Target, the C-terminal subunit of transketolase from the uncultured marine thaumarchaeote KM3_46_G10: MARSKVPTVYSDSQEFEIGKGITLRDGNDCTIAATGITVKMALDAAEKLQQDGISCRVIDCFTIKPIDKDILEKSARETGGIVTCEEHNIMGGFGSAVAEVVSESYPVPIRRIGAQDKFGESARDNEIPQLLEKHGITSINIEKTVKDIRSKQ

Starting binder, a 69-residue minibinder: SRERREQLSDLGYPLYRQALVLPEARRVFSRAIFRLAERNGFDVSEFSADMPFPEATELARRFNRFLFQ

The two are predicted to dock like this:
Amino acid sequence: MARSKVPTVYSDSQEFEIGKGITLRDGNDCTIAATGITVKMALDAAEKLQQDGISCRVIDCFTIKPIDKDILEKSARETGGIVTCEEHNIMGGFGSAVAEVVSESYPVPIRRIGAQDKFGESARDNEIPQLLEKHGITSINIEKTVKDIRSKQ
Amino acid sequence: SRERREQLSDLGYPLYRQALVLPEARRVFSRAIFRLAERNGFDVSEFSADMPFPEATELARRFNRFLFQ
Repeated sequence: MARSKVPTVYSDSQEFEIGKGITLRDGNDCTIAATGITVKMALDAAEKLQQDGISCRVIDCFTIKPIDKDILEKSARETGGIVTCEEHNIMGGFGSAVAEVVSESYPVPIRRIGAQDKFGESARDNEIPQLLEKHGITSINIEKTVKDIRSKQ
Repeated sequence: SRERREQLSDLGYPLYRQALVLPEARRVFSRAIFRLAERNGFDVSEFSADMPFPEATELARRFNRFLFQ
């Protein structure tokens, strides 16, 4: 269908609710939990992983506080591993919130992708591609991280 | 409380970041913020669901402050 001319993350009818995540792609081999600009990267990684026979769930957690505990527990239970991705510092960020929820509900291996712990680093810098690559916030690294988390099962 | 306000100050921020780097996501951001604010008791009469991105950003800022008055 020619409607895929511009890759969009959401349909025009997508509804958003505070504290509710969105499952953008189903799969049972691993969960990629993403937020912000990393959601598109997660979808791209999942597409590539599917070509290798790895079916990843992609959930978009656009509300980090409050976080959707139900979607995280369900995804952990059904996929057995979670890779989180964010552009923020992983210390005290989205990945930490995910780890807190999952560790108390249905513990599974978790790997966090995001900025390293550096004081004063701004997410508003216009050098976005270089900073993202420097911190490994890339579709390719999501792919490698999913494969790594699965190899340790 | 201040802790509650900080938690909600991130409301919409992930969608905002998408819209900054993906212009095709700006209509979704504007509609999402408008409907989130409307559904949660904020007066949106000064705004519209198809508002330009700068206005949507302003609504998001005001809505976050409203939630934690």

The site combined a loop running from Thr8 to Ile18 of the target with a neighbouring surface around Gly36, Lys40, Phe62 and Glu87. The binder's first helix lay across the target's Tyr10, Phe16 and Phe62, while its second helix followed the loop, placing arginines beside the target's Asp12 and Glu15. All structures and outcomes described here came from computation, and none was checked in the laboratory.

The first design changed the binder's Pro14 to Glu, and the modelled interaction became much stronger. Proline, in the first helix, had packed against the target's Phe62. Glutamate kept that contact and added a hydrogen bond to the backbone of the target's Gly36, despite lying near the like charge of Glu87. The pose shifted, bringing the binder's Leu11 onto the target's Glu17 and Thr63. The new bond and the removal of a proline from a helix may both have helped. This design became the parent sequence, the basis for further mutations.

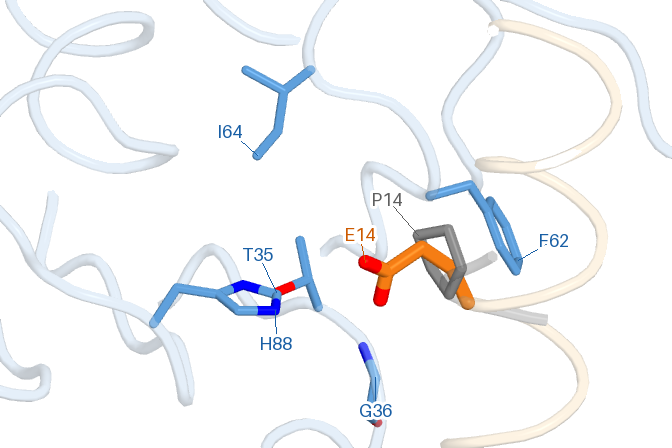
Pro14 to Glu near the target's Gly36, Phe62 and His88, with the old side chain gray, the new one orange and target residues blue. In every panel, a dashed line is a polar contact in that particular model; some don't hold up in repeat predictions, and the text doesn't count them.

Leu22 to Asn, in the loop after the first helix, was predicted to be very harmful. Both side chains touched the target's Lys40, but the binder's Val21 now lost its own contact with that lysine, and Leu11 left the target's Thr63. Lysine has a long hydrocarbon stem, which probably suited leucine better than a polar amide.

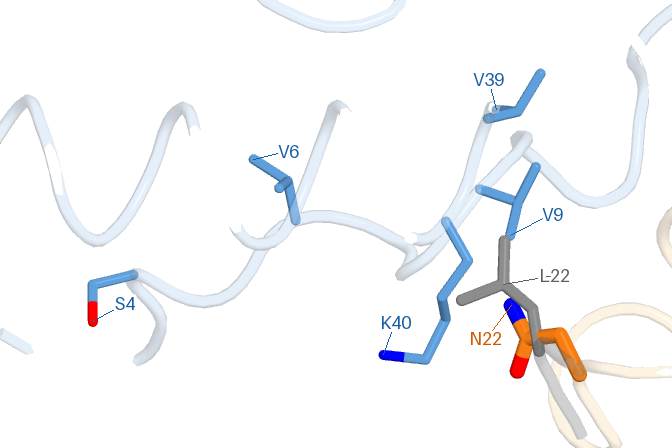
Leu22 to Asn beside the target's Val9, Val39 and Lys40.

Combining Tyr13 to Val, Gln18 to Tyr and Arg35 to Asn greatly weakened the modelled interaction, and no reliable pose emerged. In the parent, Gln18 had hydrogen-bonded to the target's Tyr10 and Asp60, Arg35 had formed a salt bridge with its Glu15, and Tyr13 had only grazed its His88. A bulky ring at position 18 or the lost charge could have been responsible.

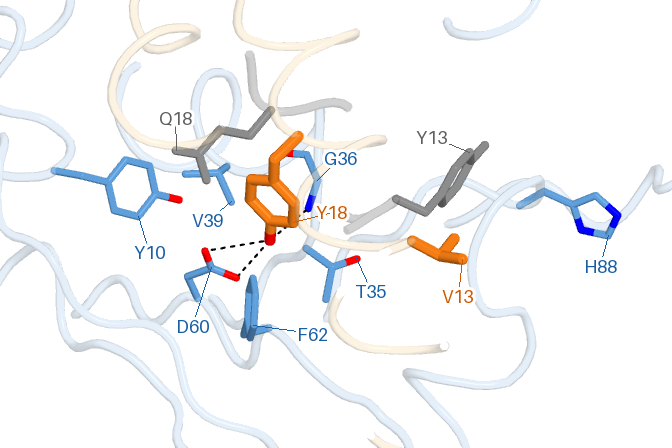
Gln18 to Tyr and Tyr13 to Val, with the target's Tyr10, Asp60, Phe62 and His88.

Leu11 to Asn, Glu14 to Asp and Arg17 to Glu together made predicted binding far weaker, leaving the binder's placement uncertain. Leu11 had packed on the target's Glu17, Phe62 and Thr63, and Arg17 had paired with its Glu87. Reversing that charge while shortening Glu14 and making position 11 polar plausibly undermined the first helix in several ways.

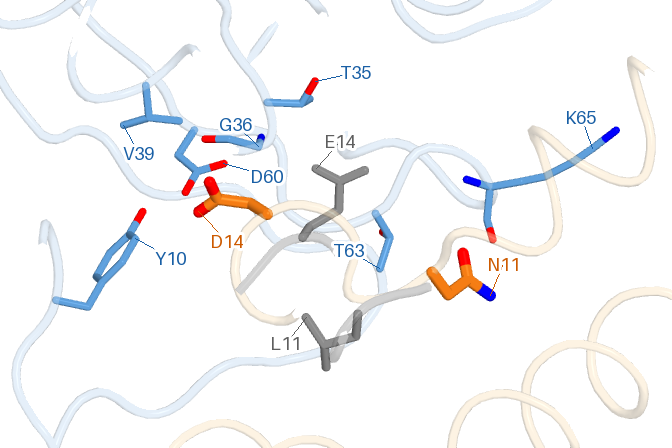
Glu14 to Asp and Leu11 to Asn, with the target's Gly36, Asp60, Thr63 and Lys65.

Arg31 to Lys, in the second helix, was strongly harmful in the model. Arginine had packed against the target's Asp12 and hydrogen-bonded to its backbone, whereas lysine hardly reached it. Because the charge was unchanged, arginine's length and broad hydrogen-bonding tip seemed to be what mattered.

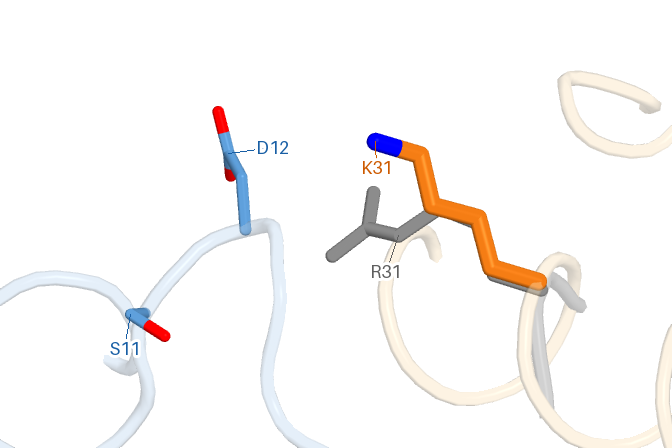
Arg31 to Lys next to the target's Ser11 and Asp12.

With Tyr16 to Leu, the modelled interaction got weaker. Neither side chain made a lasting contact with the target, yet the binder's Gln18 and Val28 stopped packing on the target's Tyr10, and Phe29 moved against it. The effect was presumably indirect, through the way the helices sat together.

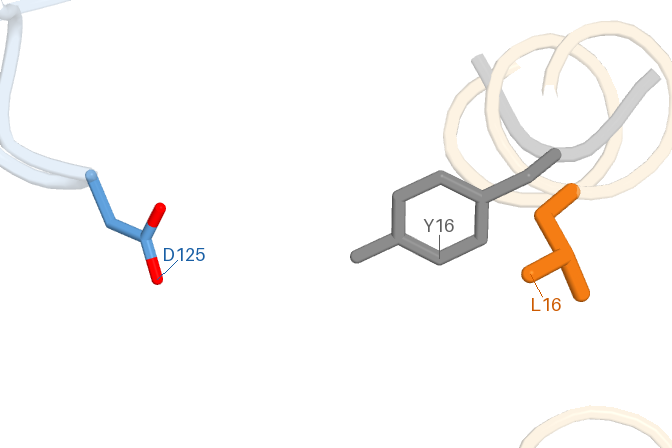
Tyr16 to Leu, with the target's Asp125.

The next design carried Gln18 to Asn, Phe34 to Tyr and Pro52 to Ser, and predicted binding became much stronger. Asparagine kept the hydrogen bond to the target's Tyr10, gave up the one to Asp60, and packed against Gly36 and Val39. The binder's positions 34 and 52 had no stable target contact before or after. A shorter amide may have fitted better, although the gain could not be assigned to any one mutation. All three entered the parent sequence.

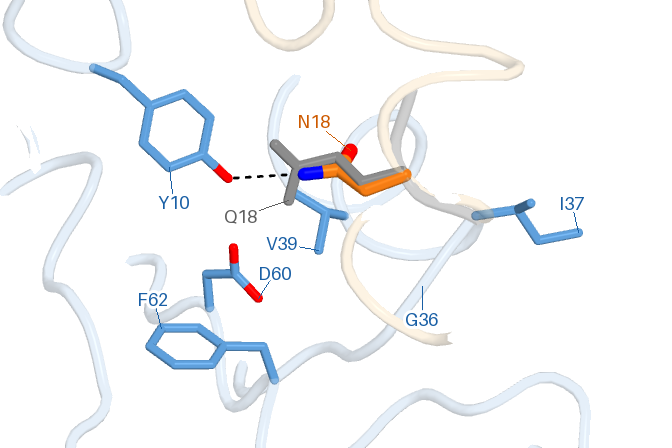
Gln18 to Asn among the target's Tyr10, Gly36, Val39 and Asp60.

Leu22 to Asn, made on this new parent, sharply weakened the modelled interaction. Leucine had covered the target's Lys40 and Leu43, and asparagine retained only Lys40. The binder's Val21 again slipped off that lysine, supporting the idea that this edge of the site favored hydrophobic packing.

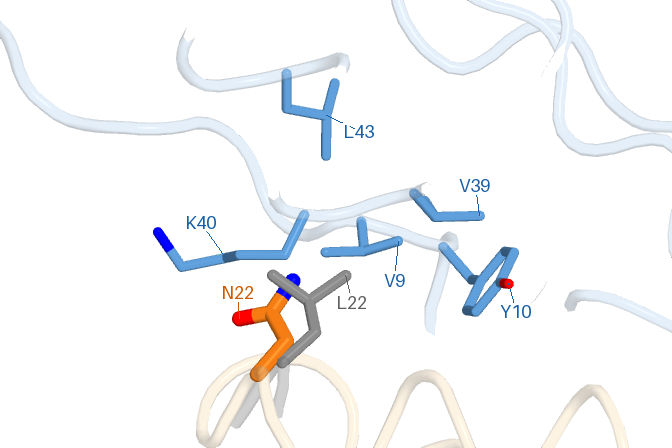
Leu22 to Asn facing the target's Val39, Lys40 and Leu43.

Leu8 to Ile, Leu15 to Met and Arg31 to Lys were jointly predicted to be very harmful. Isoleucine scarcely touched the target's Ile18, where leucine had packed, and methionine kept the target's Phe16 but lost Phe62. Lysine again missed the backbone bond to the target's Asp12. Since that mutation had been damaging alone, the cost of the other two remained unclear.

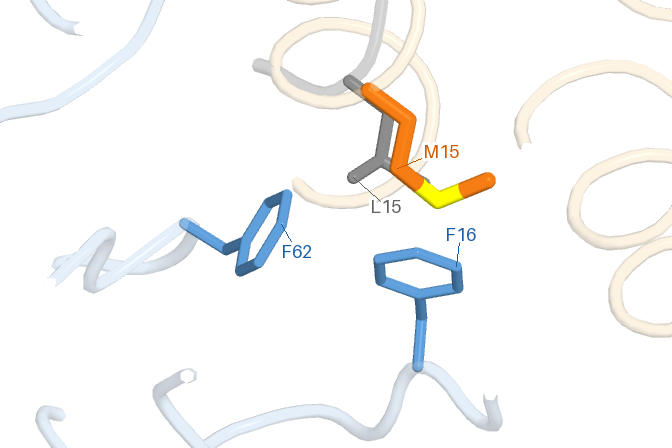
Leu15 to Met beside the target's Phe16 and Phe62.

Changing Gly12 to Ala left the modelled interaction far weaker. This first-helix position made no persistent target contact in either form. However, the binder's Glu14 lost its bond to the target's Gly36, Arg17 stopped packing there, and Leu11 left the target's Thr63. Alanine usually suits a helix, but here its methyl group may have crowded the binder's interior and displaced the binding face.

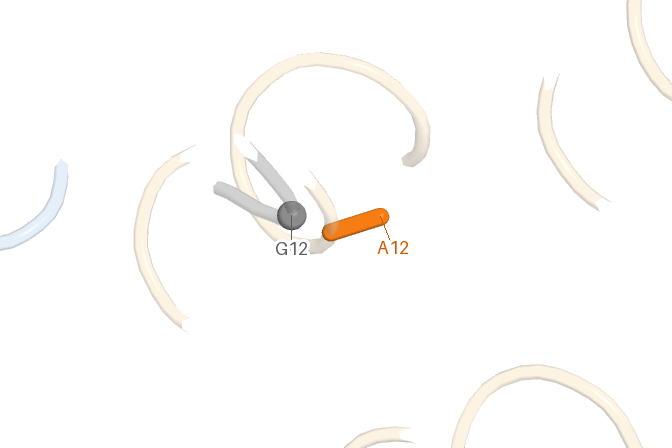
Gly12 to Ala, with no target residue near enough to be drawn.

For Glu14 to Arg, Leu15 to Ile and Glu24 to Leu, the prediction was a large loss of binding, with no dependable pose. The original residues had touched the target's Gly36 and Phe62, its Phe16 and Phe62, and its Val9, respectively. Arginine probably could not reproduce glutamate's backbone bond, though the other mutations may also have contributed.

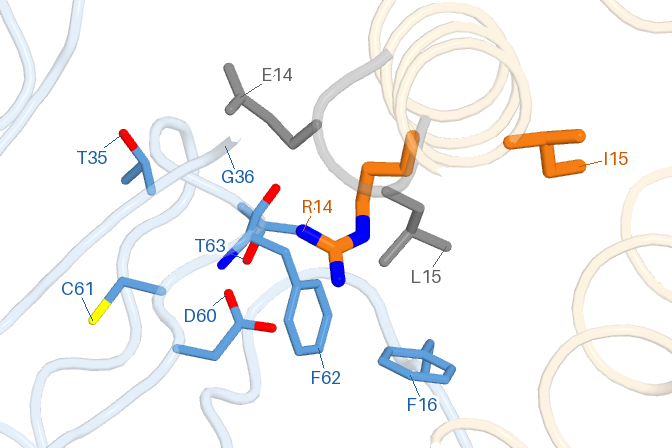
Glu14 to Arg and Leu15 to Ile, laid onto the parent's pose near the target's Phe16, Gly36 and Phe62.

A design with Gln7 to Asn, Glu14 to Tyr and Val28 to Asn was predicted to bind much more weakly, and the model could not settle on a complex. Gln7 had rested on the target's Ile18 and Pro66, and Val28 on its Tyr10 and Phe16. A polar group against those aromatic rings and a large ring beside the target's Gly36 were both plausible liabilities.

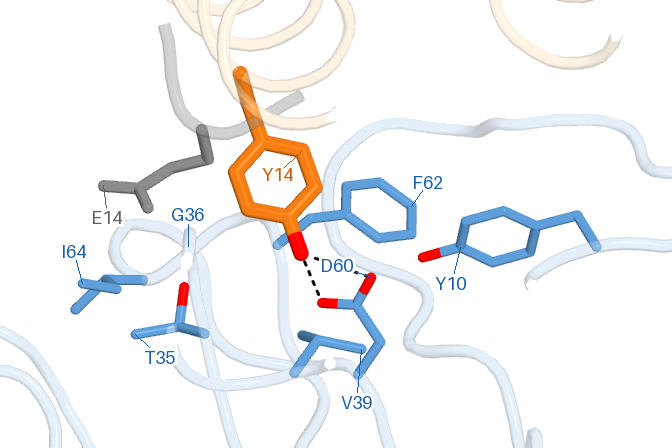
Glu14 to Tyr, with the target's Gly36, Asp60 and Phe62.

Val21 to Tyr, at the end of the first helix, proved very harmful in the prediction. Valine had fitted against the target's Ile37 and Lys40, while tyrosine touched only Ile37. Farther along, the binder's Glu14 and Arg17 lost contacts with the target's Gly36, suggesting that the larger side chain had pushed the helix out of position.

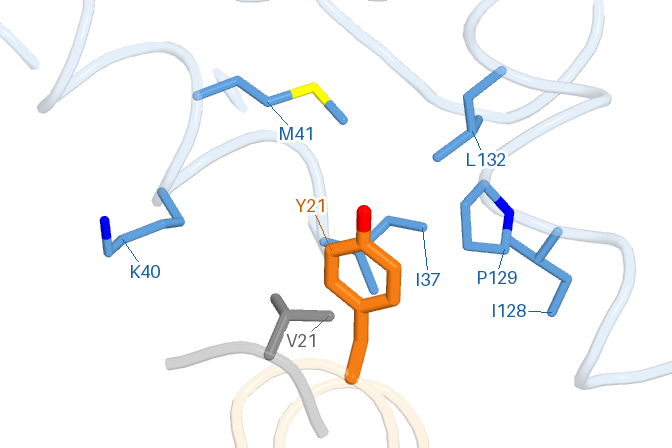
Val21 to Tyr near the target's Ile37, Lys40 and Met41.

Glu14 to Asp on its own made the modelled interaction much weaker. Aspartate still hydrogen-bonded to the target's Gly36 backbone and packed on Phe62, so those contacts alone were not enough. Its shorter chain placed the negative charge near the target's Asp60, a likely source of repulsion, and the binder's Arg27 lost its salt bridge to the target's Asp12.

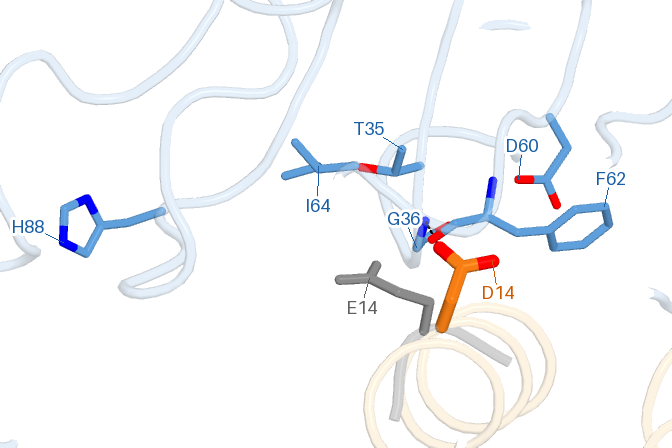
Glu14 to Asp among the target's Gly36, Asp60 and Phe62.

Arg4 to Ser, Leu11 to His and Arg17 to Ile together lowered predicted binding steeply and yielded no trustworthy pose. Arg4 had merely brushed the target's Ile18. The likelier costs were replacing Leu11, which packed on the target's Phe62 and Thr63, and removing Arg17's salt bridge to its Glu87.

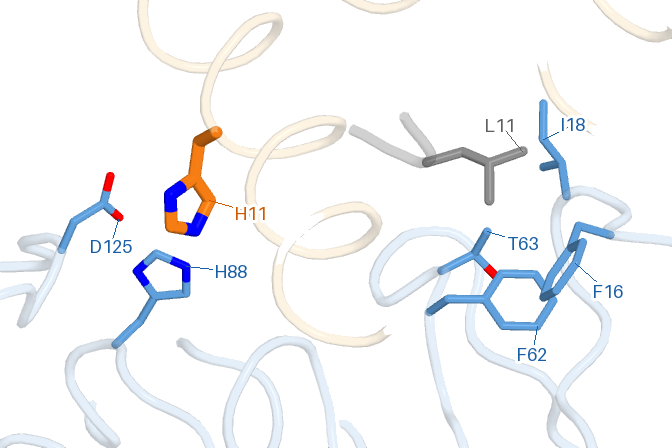
Leu11 to His, laid onto the parent's pose near the target's Phe16, Ile18, Phe62 and Thr63.

Asp10 to Asn was predicted to be harmless, with essentially no change in the interaction. Both forms of this first-helix residue made only glancing contact with the target's Phe62, so the charge apparently mattered little. The parent kept its aspartate.

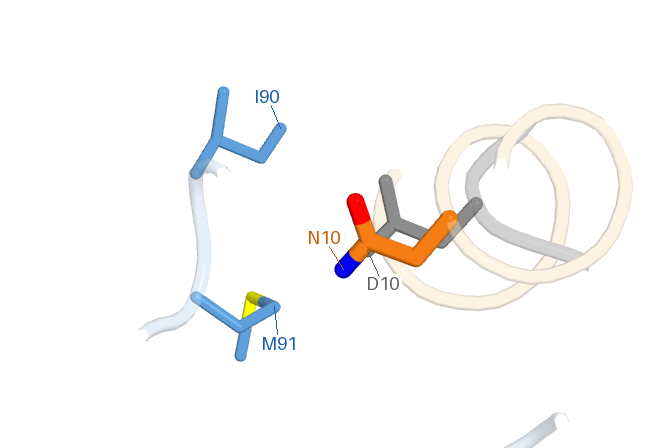
Asp10 to Asn, with the target's Ile90 and Met91.

Ser30 to Pro strengthened the modelled interaction and was carried into the parent sequence. Neither residue at this second-helix position held a steady contact with the target, so the contacts did not explain the gain. Proline may have fixed the local backbone in a useful shape.

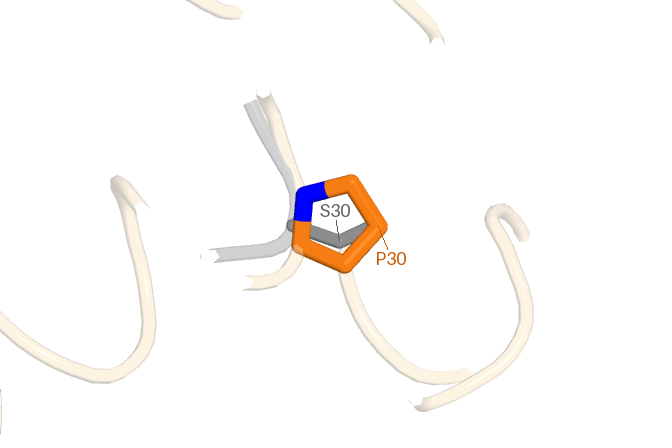
Ser30 to Pro, with no target residue within drawing range.

With Leu8 to Val, Leu15 to His and Asn18 to Leu, the predicted interaction became far weaker and the pose unreliable. The leucines had packed against the target's Ile18 and its Phe16 and Phe62, respectively, while Asn18 had hydrogen-bonded to its Tyr10. Leucine could not supply that bond, and the other mutations probably disturbed hydrophobic packing, but their effects were not separated.

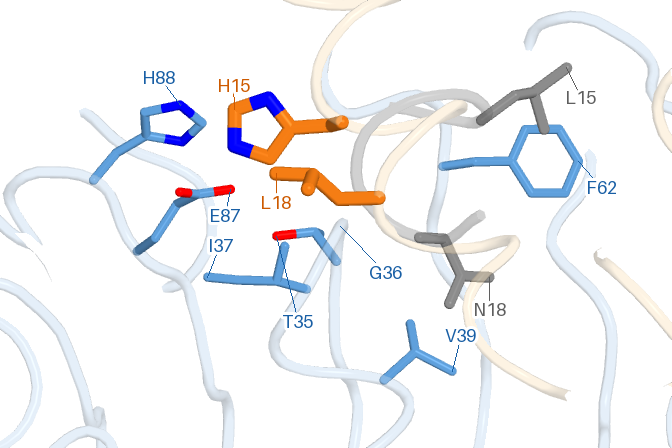
Asn18 to Leu and Leu15 to His, laid onto the parent's pose near the target's Gly36, Val39 and Phe62.

The best design overall carried Pro14 to Glu, Gln18 to Asn, Ser30 to Pro, Phe34 to Tyr and Pro52 to Ser. It had a confidently modelled interface and was predicted to bind much more strongly than the starting binder.

Final sequence: SRERREQLSDLGYELYRNALVLPEARRVFPRAIYRLAERNGFDVSEFSADMSFPEATELARRFNRFLFQ

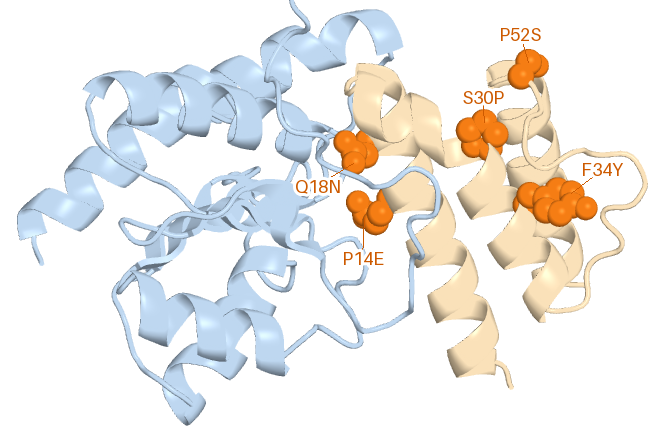
The final complex, with the target pale blue, the binder pale orange and the side chains that differ from the start as orange spheres.

For this target, the predictions favored a hydrophobic core of contacts, with the binder's Leu11, Leu15, Val28 and Ala32 covering the target's Phe16, Phe62 and Tyr10. At the edge, the binder's compact Val21 and nonpolar Leu22 suited the target's Ile37, Lys40 and Leu43. Polar side chains needed the right reach: glutamate at binder position 14 for the target's Gly36 backbone, an amide at 18 for its Tyr10, and arginine at 31 for the loop around its Asp12 and Ser13. The binder's Arg17 paired with the target's Glu87, Arg27 with Asp12, and Arg35 and Arg39 with Glu15, although these were never changed singly.

The predictions argued against aspartate at binder position 14, lysine at 31, a bulky ring at 21 and a polar amide at 22. They also favored keeping the binder's Gly12 and Tyr16 and placing proline at 30, all positions that influenced modelled binding without steadily touching the target.